Mutating a nanobody against a bulb-type lectin domain

The target is a bulb-type lectin domain-containing protein from Otomorpha.

Target sequence: MRRNFLSMDEKLRKGDFLLSNNGEYKAVFQEDGNIVVYGWKPVWRSNTAGQTNASVLIMQGDCNCVMYTHGRALWHTNTHNPNVKDCRLTLRNDGRLVVENDGAVVWSSTN

Starting nanobody, numbered sequentially along the chain: QVQLQESGGGSVQAGGSLKLSCAASGRSISDYLLGWFRQAPGQDREFVATINTRGGTRYADSVKGRFTISRDNAKNTGYLQMNSLKPEDTAVYYCAAVNLFTRSPPEDNLYWGQGTQVTVSS

Modelled complex:
Amino acid sequence: MRRNFLSMDEKLRKGDFLLSNNGEYKAVFQEDGNIVVYGWKPVWRSNTAGQTNASVLIMQGDCNCVMYTHGRALWHTNTHNPNVKDCRLTLRNDGRLVVENDGAVVWSSTN
Amino acid sequence: QVQLQESGGGSVQAGGSLKLSCAASGRSISDYLLGWFRQAPGQDREFVATINTRGGTRYADSVKGRFTISRDNAKNTGYLQMNSLKPEDTAVYYCAAVNLFTRSPPEDNLYWGQGTQVTVSS
Repeated sequence: MRRNFLSMDEKLRKGDFLLSNNGEYKAVFQEDGNIVVYGWKPVWRSNTAGQTNASVLIMQGDCNCVMYTHGRALWHTNTHNPNVKDCRLTLRNDGRLVVENDGAVVWSSTN
Repeated sequence: QVQLQESGGGSVQAGGSLKLSCAASGRSISDYLLGWFRQAPGQDREFVATINTRGGTRYADSVKGRFTISRDNAKNTGYLQMNSLKPEDTAVYYCAAVNLFTRSPPEDNLYWGQGTQVTVSS
């Protein structure tokens, strides 16, 4: 399924991607452990290349989006919140990757 | 593989019009973003226009209102209608196509044409 978002407790595995609703941007959790947003060229990355033991990127129920290897966090958005109602990781039509908590942006990829 | 061939370039006077075509072969472009880029002498290649798989379009500010990108998937061809041309539009125009729907890296699914010259004299 080619969605632009992950809901709470959903995950990306290596090779999985999100596709913006306008079809112009793709956020990939890559085999090398990097997360990269592509348009006509790369526009953002998590800078986790070389973390080849990374296994999963999870939009967690506590609203933190976390990349793990064997239960150890390698990268995260640092957006945990004890009073979460609805969170998602969204790839927007301008190529930004954001974490939204109940509709409000609480984290954004830079540029 | 996808091969792209531009046509329709040439010389025109300022205020004139040209229509560029980008004929694709090898694969259907229906799952591809199409784009036009241009490169003037001594300049970096710059974005001109793109049309997505659903027909949505986006333009560089310098060409908005004057240029129109379109596509005909049945003919496997993209187009750039260029109106009200100015001398600063003089460049080699490149068609590009990319498929973002695959699990492969976009670098493996990005294709460029060889370019067509557009010259606008004052």

All structures and outcomes here come from computer prediction, and none is measured in an experiment.

Problem. In CDR2 of the nanobody, R58 forms a salt bridge with the target's E24. What happens with R58L?

Solution. The mutant is predicted to bind far more weakly, and it can no longer be placed on the target with confidence. Leucine is shorter and uncharged, so losing the pairing with E24 is the likely cause. The starting design remains the current lead.

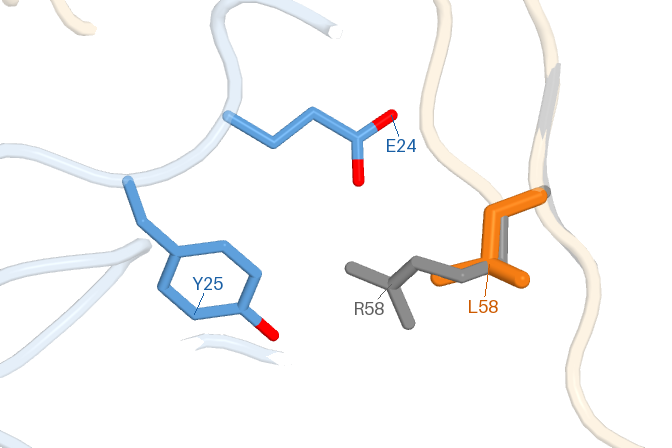
R58L near target E24 and Y25, with the old side chain in gray, the new one in orange and target residues in blue. The close-ups each come from a single predicted structure, whose polar contacts are dashed; the text goes by what most predictions agree on, which may be fewer bonds.

Problem. G56, also in CDR2, has no side chain and makes no consistent contact with the target. What does G56R do?

Solution. It is predicted to strengthen binding, and the mutant becomes the current lead. R56 lies against N22 in a target loop. No new salt bridge appears, so the gain probably comes from a long side chain reaching surface that glycine leaves uncovered.

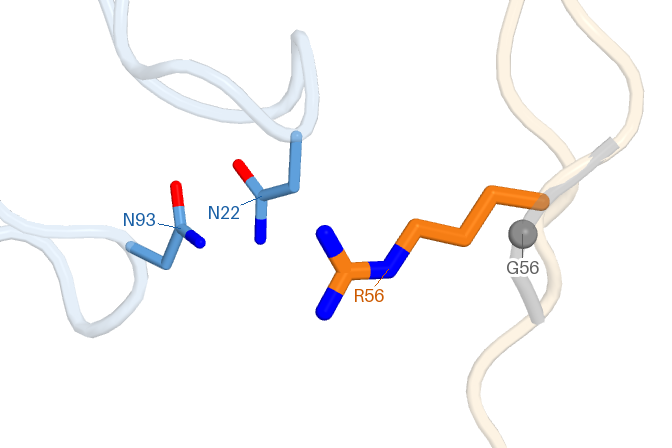
G56R with target N22 and N93.

Problem. L100 in CDR3 rests against target E24, Y25 and K26. How does L100A compare with the current lead?

Solution. It is predicted to bind more weakly and is dropped. A100 only grazes target F17, L19 and K26. A methyl group seems too small to fill the space that leucine occupies.

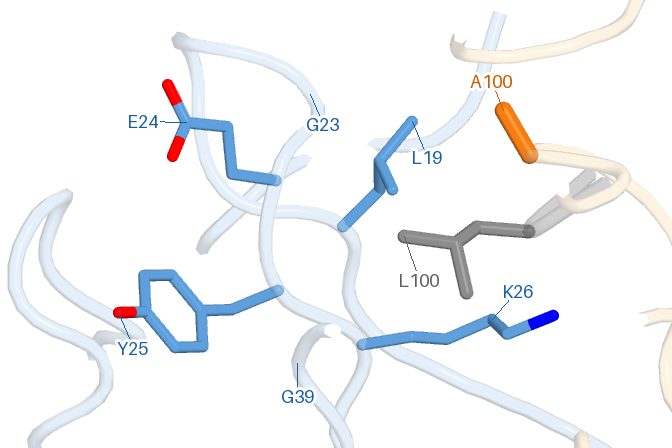
L100A with target L19, G23, E24, Y25, K26 and G39.

Problem. V98 in CDR3 is one of several nonpolar nanobody residues gathered around the target's W40. What follows from V98K?

Solution. The mutation is computed to be unfavorable and is not kept. K98 still contacts W40, but other contacts shift. Nanobody R54 and L100 gain hydrogen bonds involving target N21 and K26, respectively, while L100 leaves target Y25 and S104 loses its backbone hydrogen bond to K26. A plausible cost is placing a charge in a hydrophobic cluster, where it must give up some of its surrounding water.

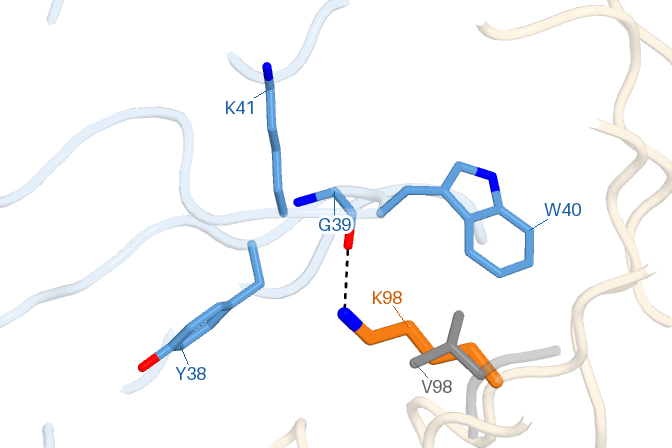
V98K with target Y38, G39, W40 and K41.

Problem. L34 in CDR1 has only a glancing contact with target W40. Does L34V make a difference?

Solution. Predicted binding is about the same, so the current lead keeps leucine. V34 is just as marginal to W40, which suggests that this side chain contributes little to the interface.

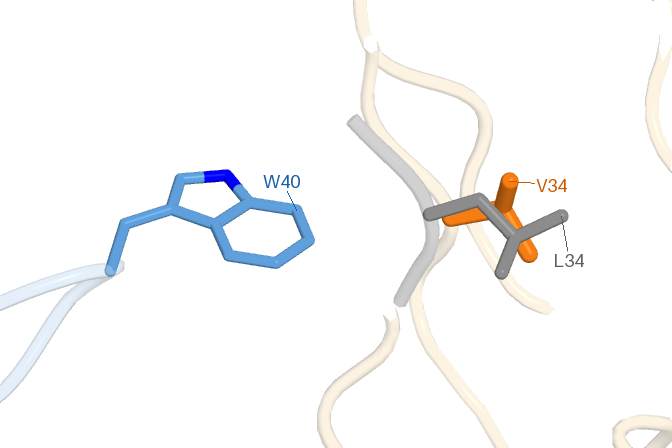
L34V with target W40.

Problem. The current lead still has V98 against target W40. What is the effect of V98M?

Solution. The computed effect is neutral, and valine stays. M98 preserves the W40 contact, and the backbone of nanobody L100 gains a hydrogen bond to target K26. Methionine and lysine are both long and flexible, so the earlier penalty more likely reflects charge than length.

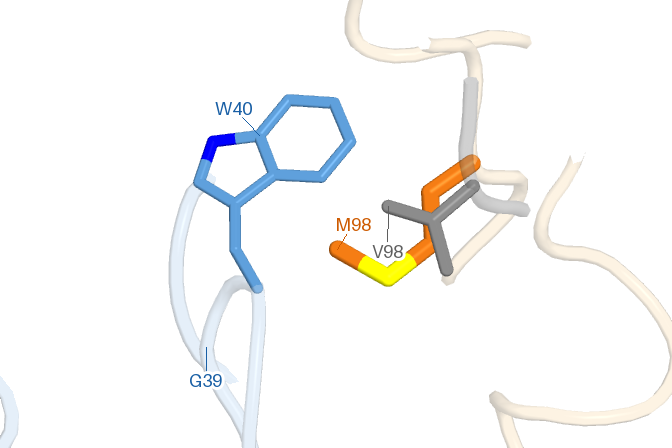
V98M with target G39 and W40.

Problem. G35, at the end of CDR1, only just reaches target W40. How does the design fare with G35L?

Solution. This mutation is predicted to impair binding and is set aside. L35 does meet W40, as does nanobody W112, but nanobody L33 and A96 lose their hold on it. The added bulk apparently displaces the tryptophan from its existing partners, so a new contact need not be a net gain.

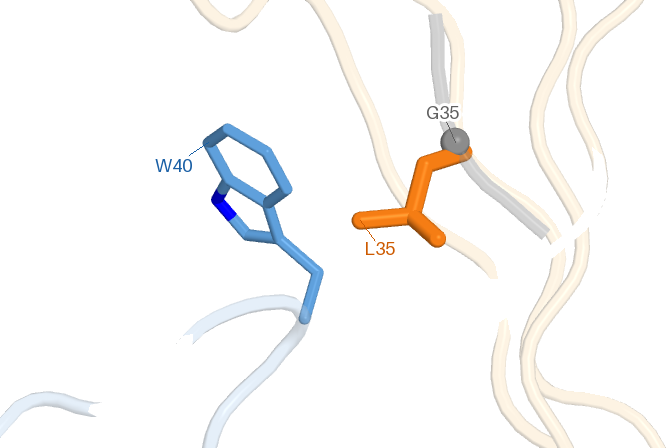
G35L with target W40.

Problem. N52 in CDR2 makes a hydrogen bond to the backbone of target N22. What comes of N52D, which keeps nearly the same shape?

Solution. It is predicted to weaken binding greatly, and the current lead is unchanged. D52 loses the bond and merely brushes N22, and a new hydrogen bond from nanobody R56 to the backbone of target N21 does not compensate. Asparagine can donate a hydrogen bond to a backbone carbonyl, whereas charged aspartate cannot, which may explain the loss. Repulsion from target E24 could add to it.

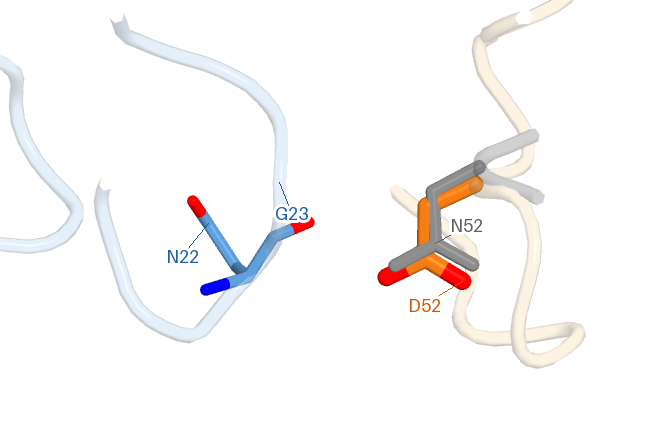
N52D with target N22 and G23.

Problem. R103 in CDR3 forms a salt bridge with target D16, leans on G15 and makes a hydrogen bond to the backbone of K14. What should we expect from R103K?

Solution. Little changes in predicted binding, and arginine is retained. K103 keeps the D16 and G15 contacts, though it loses the K14 bond and comes close to the like charge of target R2. The salt bridge, which either residue can supply, may be what matters most here.

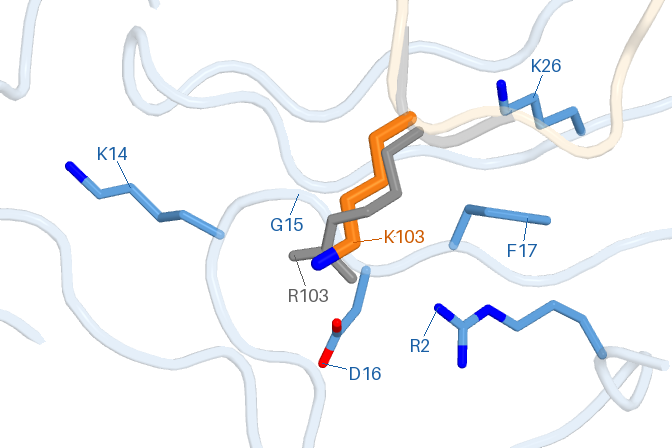
R103K with target R2, K14, G15, D16, F17 and K26.

Problem. E107 in CDR3 skims target Y38. What happens when E107V replaces its charge with a nonpolar group?

Solution. The mutant is predicted to bind about as tightly as the current lead and is not adopted. V107 has no lasting contact with the target. The glutamate probably offers little to lose.

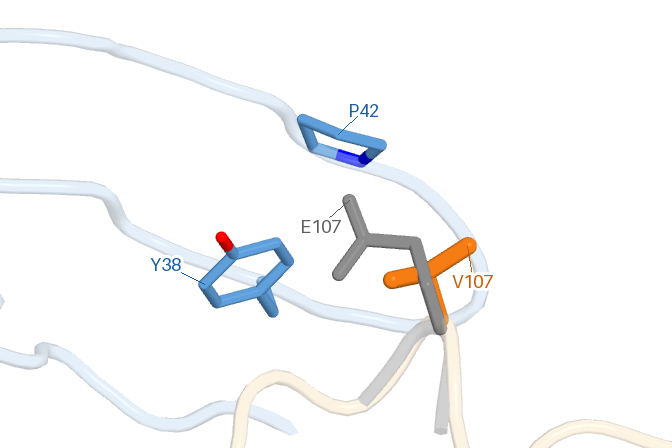
E107V with target Y38 and P42.

Problem. In the current lead, T50 of CDR2 makes only light contact with target E24 and W40. What does T50W do?

Solution. It is computed to be strongly unfavorable and is discarded. No reliable bound arrangement emerges, so there are no new contacts to read. One possibility is that the large indole ring has no room between the two proteins.

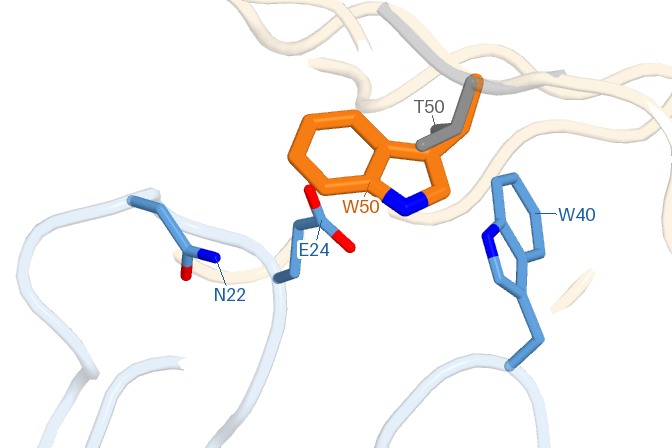
T50W, with the variant laid onto the earlier design's pose, beside target N22, E24 and W40.

Problem. S104 in CDR3 uses its backbone to make a hydrogen bond to target K26. What is the result of S104G?

Solution. The mutant is predicted to bind far more tightly and becomes the current lead, carrying G56R+S104G. G104 keeps the K26 bond and adds a backbone-to-backbone hydrogen bond with target G15. Nanobody P105 now settles against target Q30 and Y38, although L100 loses contact with Y25. Glycine takes little space and allows backbone angles that serine disfavors, which probably lets the loop fit more closely.

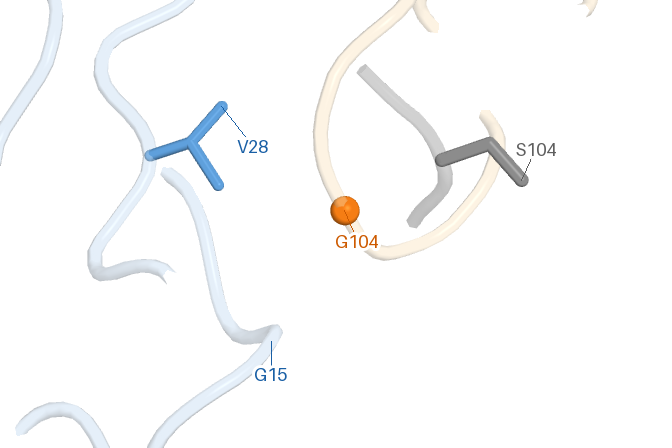
S104G with target G15 and V28.

Problem. Nanobody L100 now sits against target L19, E24 and K26. How does L100F compare?

Solution. It is predicted to improve binding, so the current lead becomes G56R+S104G+L100F. F100 keeps those contacts, extends to target G23, Y25 and G39, and makes a backbone hydrogen bond to K26. The broad ring seems to fill this hollow more completely, in keeping with the predicted loss when alanine stands here.

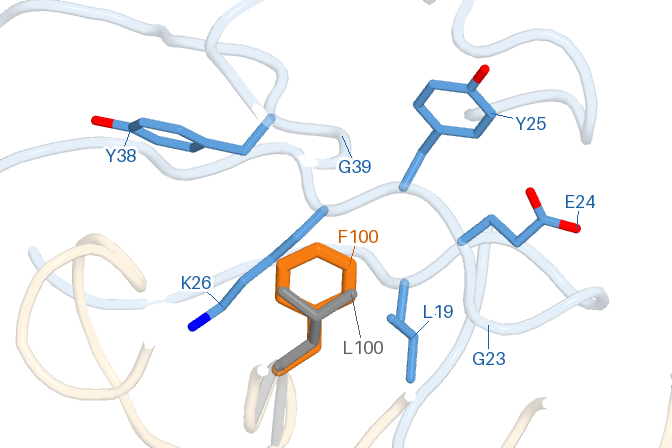
L100F with target L19, G23, E24, Y25, K26, Y38 and G39.

Problem. In the current lead, nanobody T50 rests against target E24. What about T50V, which swaps a hydroxyl for a methyl group?

Solution. No clear change in binding is predicted, and threonine stays. V50 makes faint contact with target E24 and W40. Taken with the tryptophan trial, this suggests that small size matters more here than the hydroxyl does.

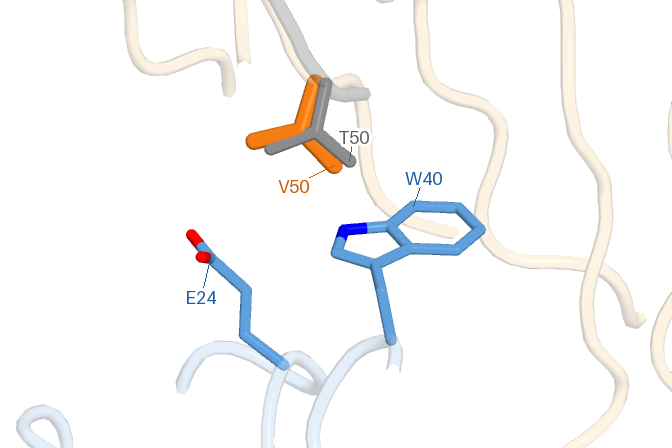
T50V with target E24 and W40.

Problem. Nanobody F100 touches target L19, G23, E24, Y25, K26 and G39, and its backbone bonds to K26. What does F100Q do?

Solution. Glutamine is predicted to weaken binding, so phenylalanine is kept. Q100 retains only the contact with L19. Despite the charged target residues around it, this site appears to favor a broad nonpolar surface over a flexible polar chain.

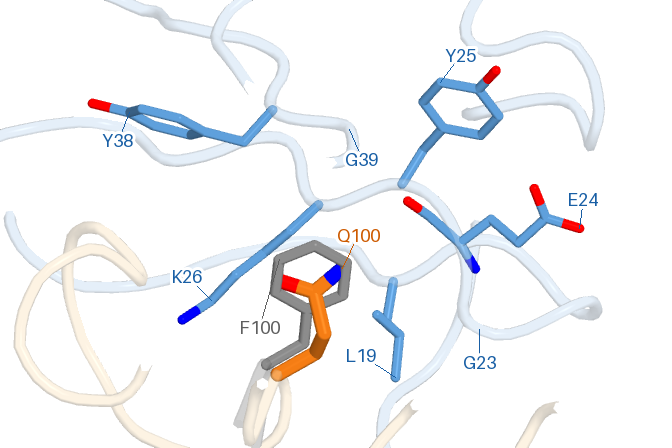
F100Q with target L19, G23, E24, Y25, K26, Y38 and G39.

Problem. P106 in CDR3 lies against target Y38. What is the effect of P106I?

Solution. Predicted binding stays roughly level, and the current lead keeps proline. I106 also contacts Y38, while nanobody E107 loses its contact with that residue. Either nonpolar side chain seems able to cover the tyrosine, so proline's rigidity may not be essential.

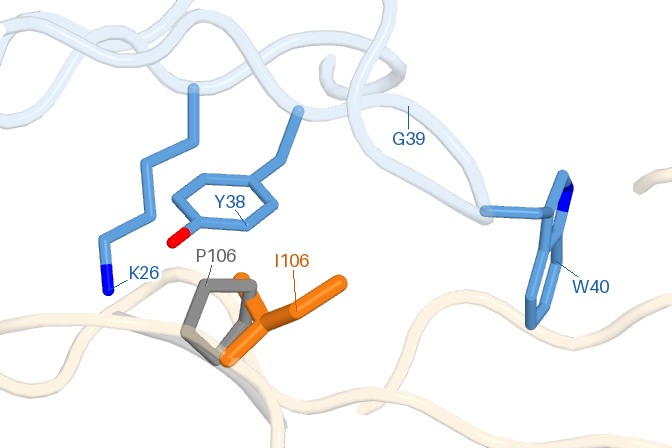
P106I with target K26, Y38, G39 and W40.

The best design overall is G56R+S104G+L100F. It is predicted to bind far more tightly than the starting nanobody, with a confidently modelled interface.

Its sequence: QVQLQESGGGSVQAGGSLKLSCAASGRSISDYLLGWFRQAPGQDREFVATINTRGRTRYADSVKGRFTISRDNAKNTGYLQMNSLKPEDTAVYYCAAVNFFTRGPPEDNLYWGQGTQVTVSS

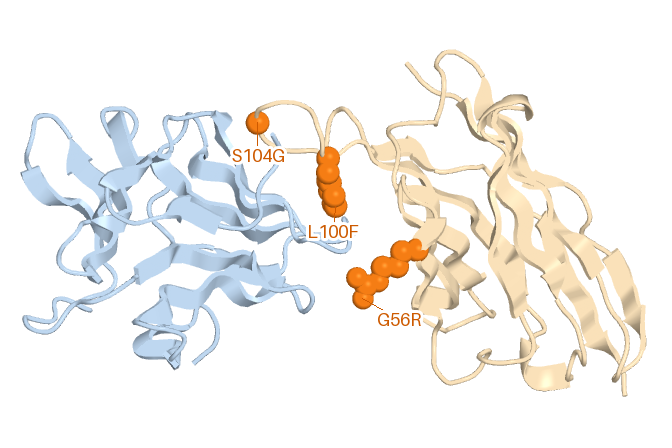
The whole final complex, with the target in pale blue, the nanobody in pale orange and the side chains that differ from the start as orange spheres.

What, then, does this target want from a binder? In CDR2, the predictions favor R58 to pair with target E24, the amide of N52 to bond with the backbone of target N22, and R56 to lie against that same asparagine. Position 50 does best kept small, as threonine or valine.

In CDR3, they favor phenylalanine at 100 to fill the hollow by target L19 and K26, and glycine at 104 to bring the backbone close to target G15. Arginine or lysine serves at 103 opposite target D16, and proline or isoleucine at 106 against target Y38. Around target W40, the modelled interface uses the nonpolar nanobody residues L33, F37, A96, V98 and L110, though of these only position 98 is varied, and it also accepts methionine.

The predictions argue against removing the charge at 58, introducing aspartate at 52 or lysine at 98, adding bulk at 35 or 50, and putting a small or polar side chain at 100.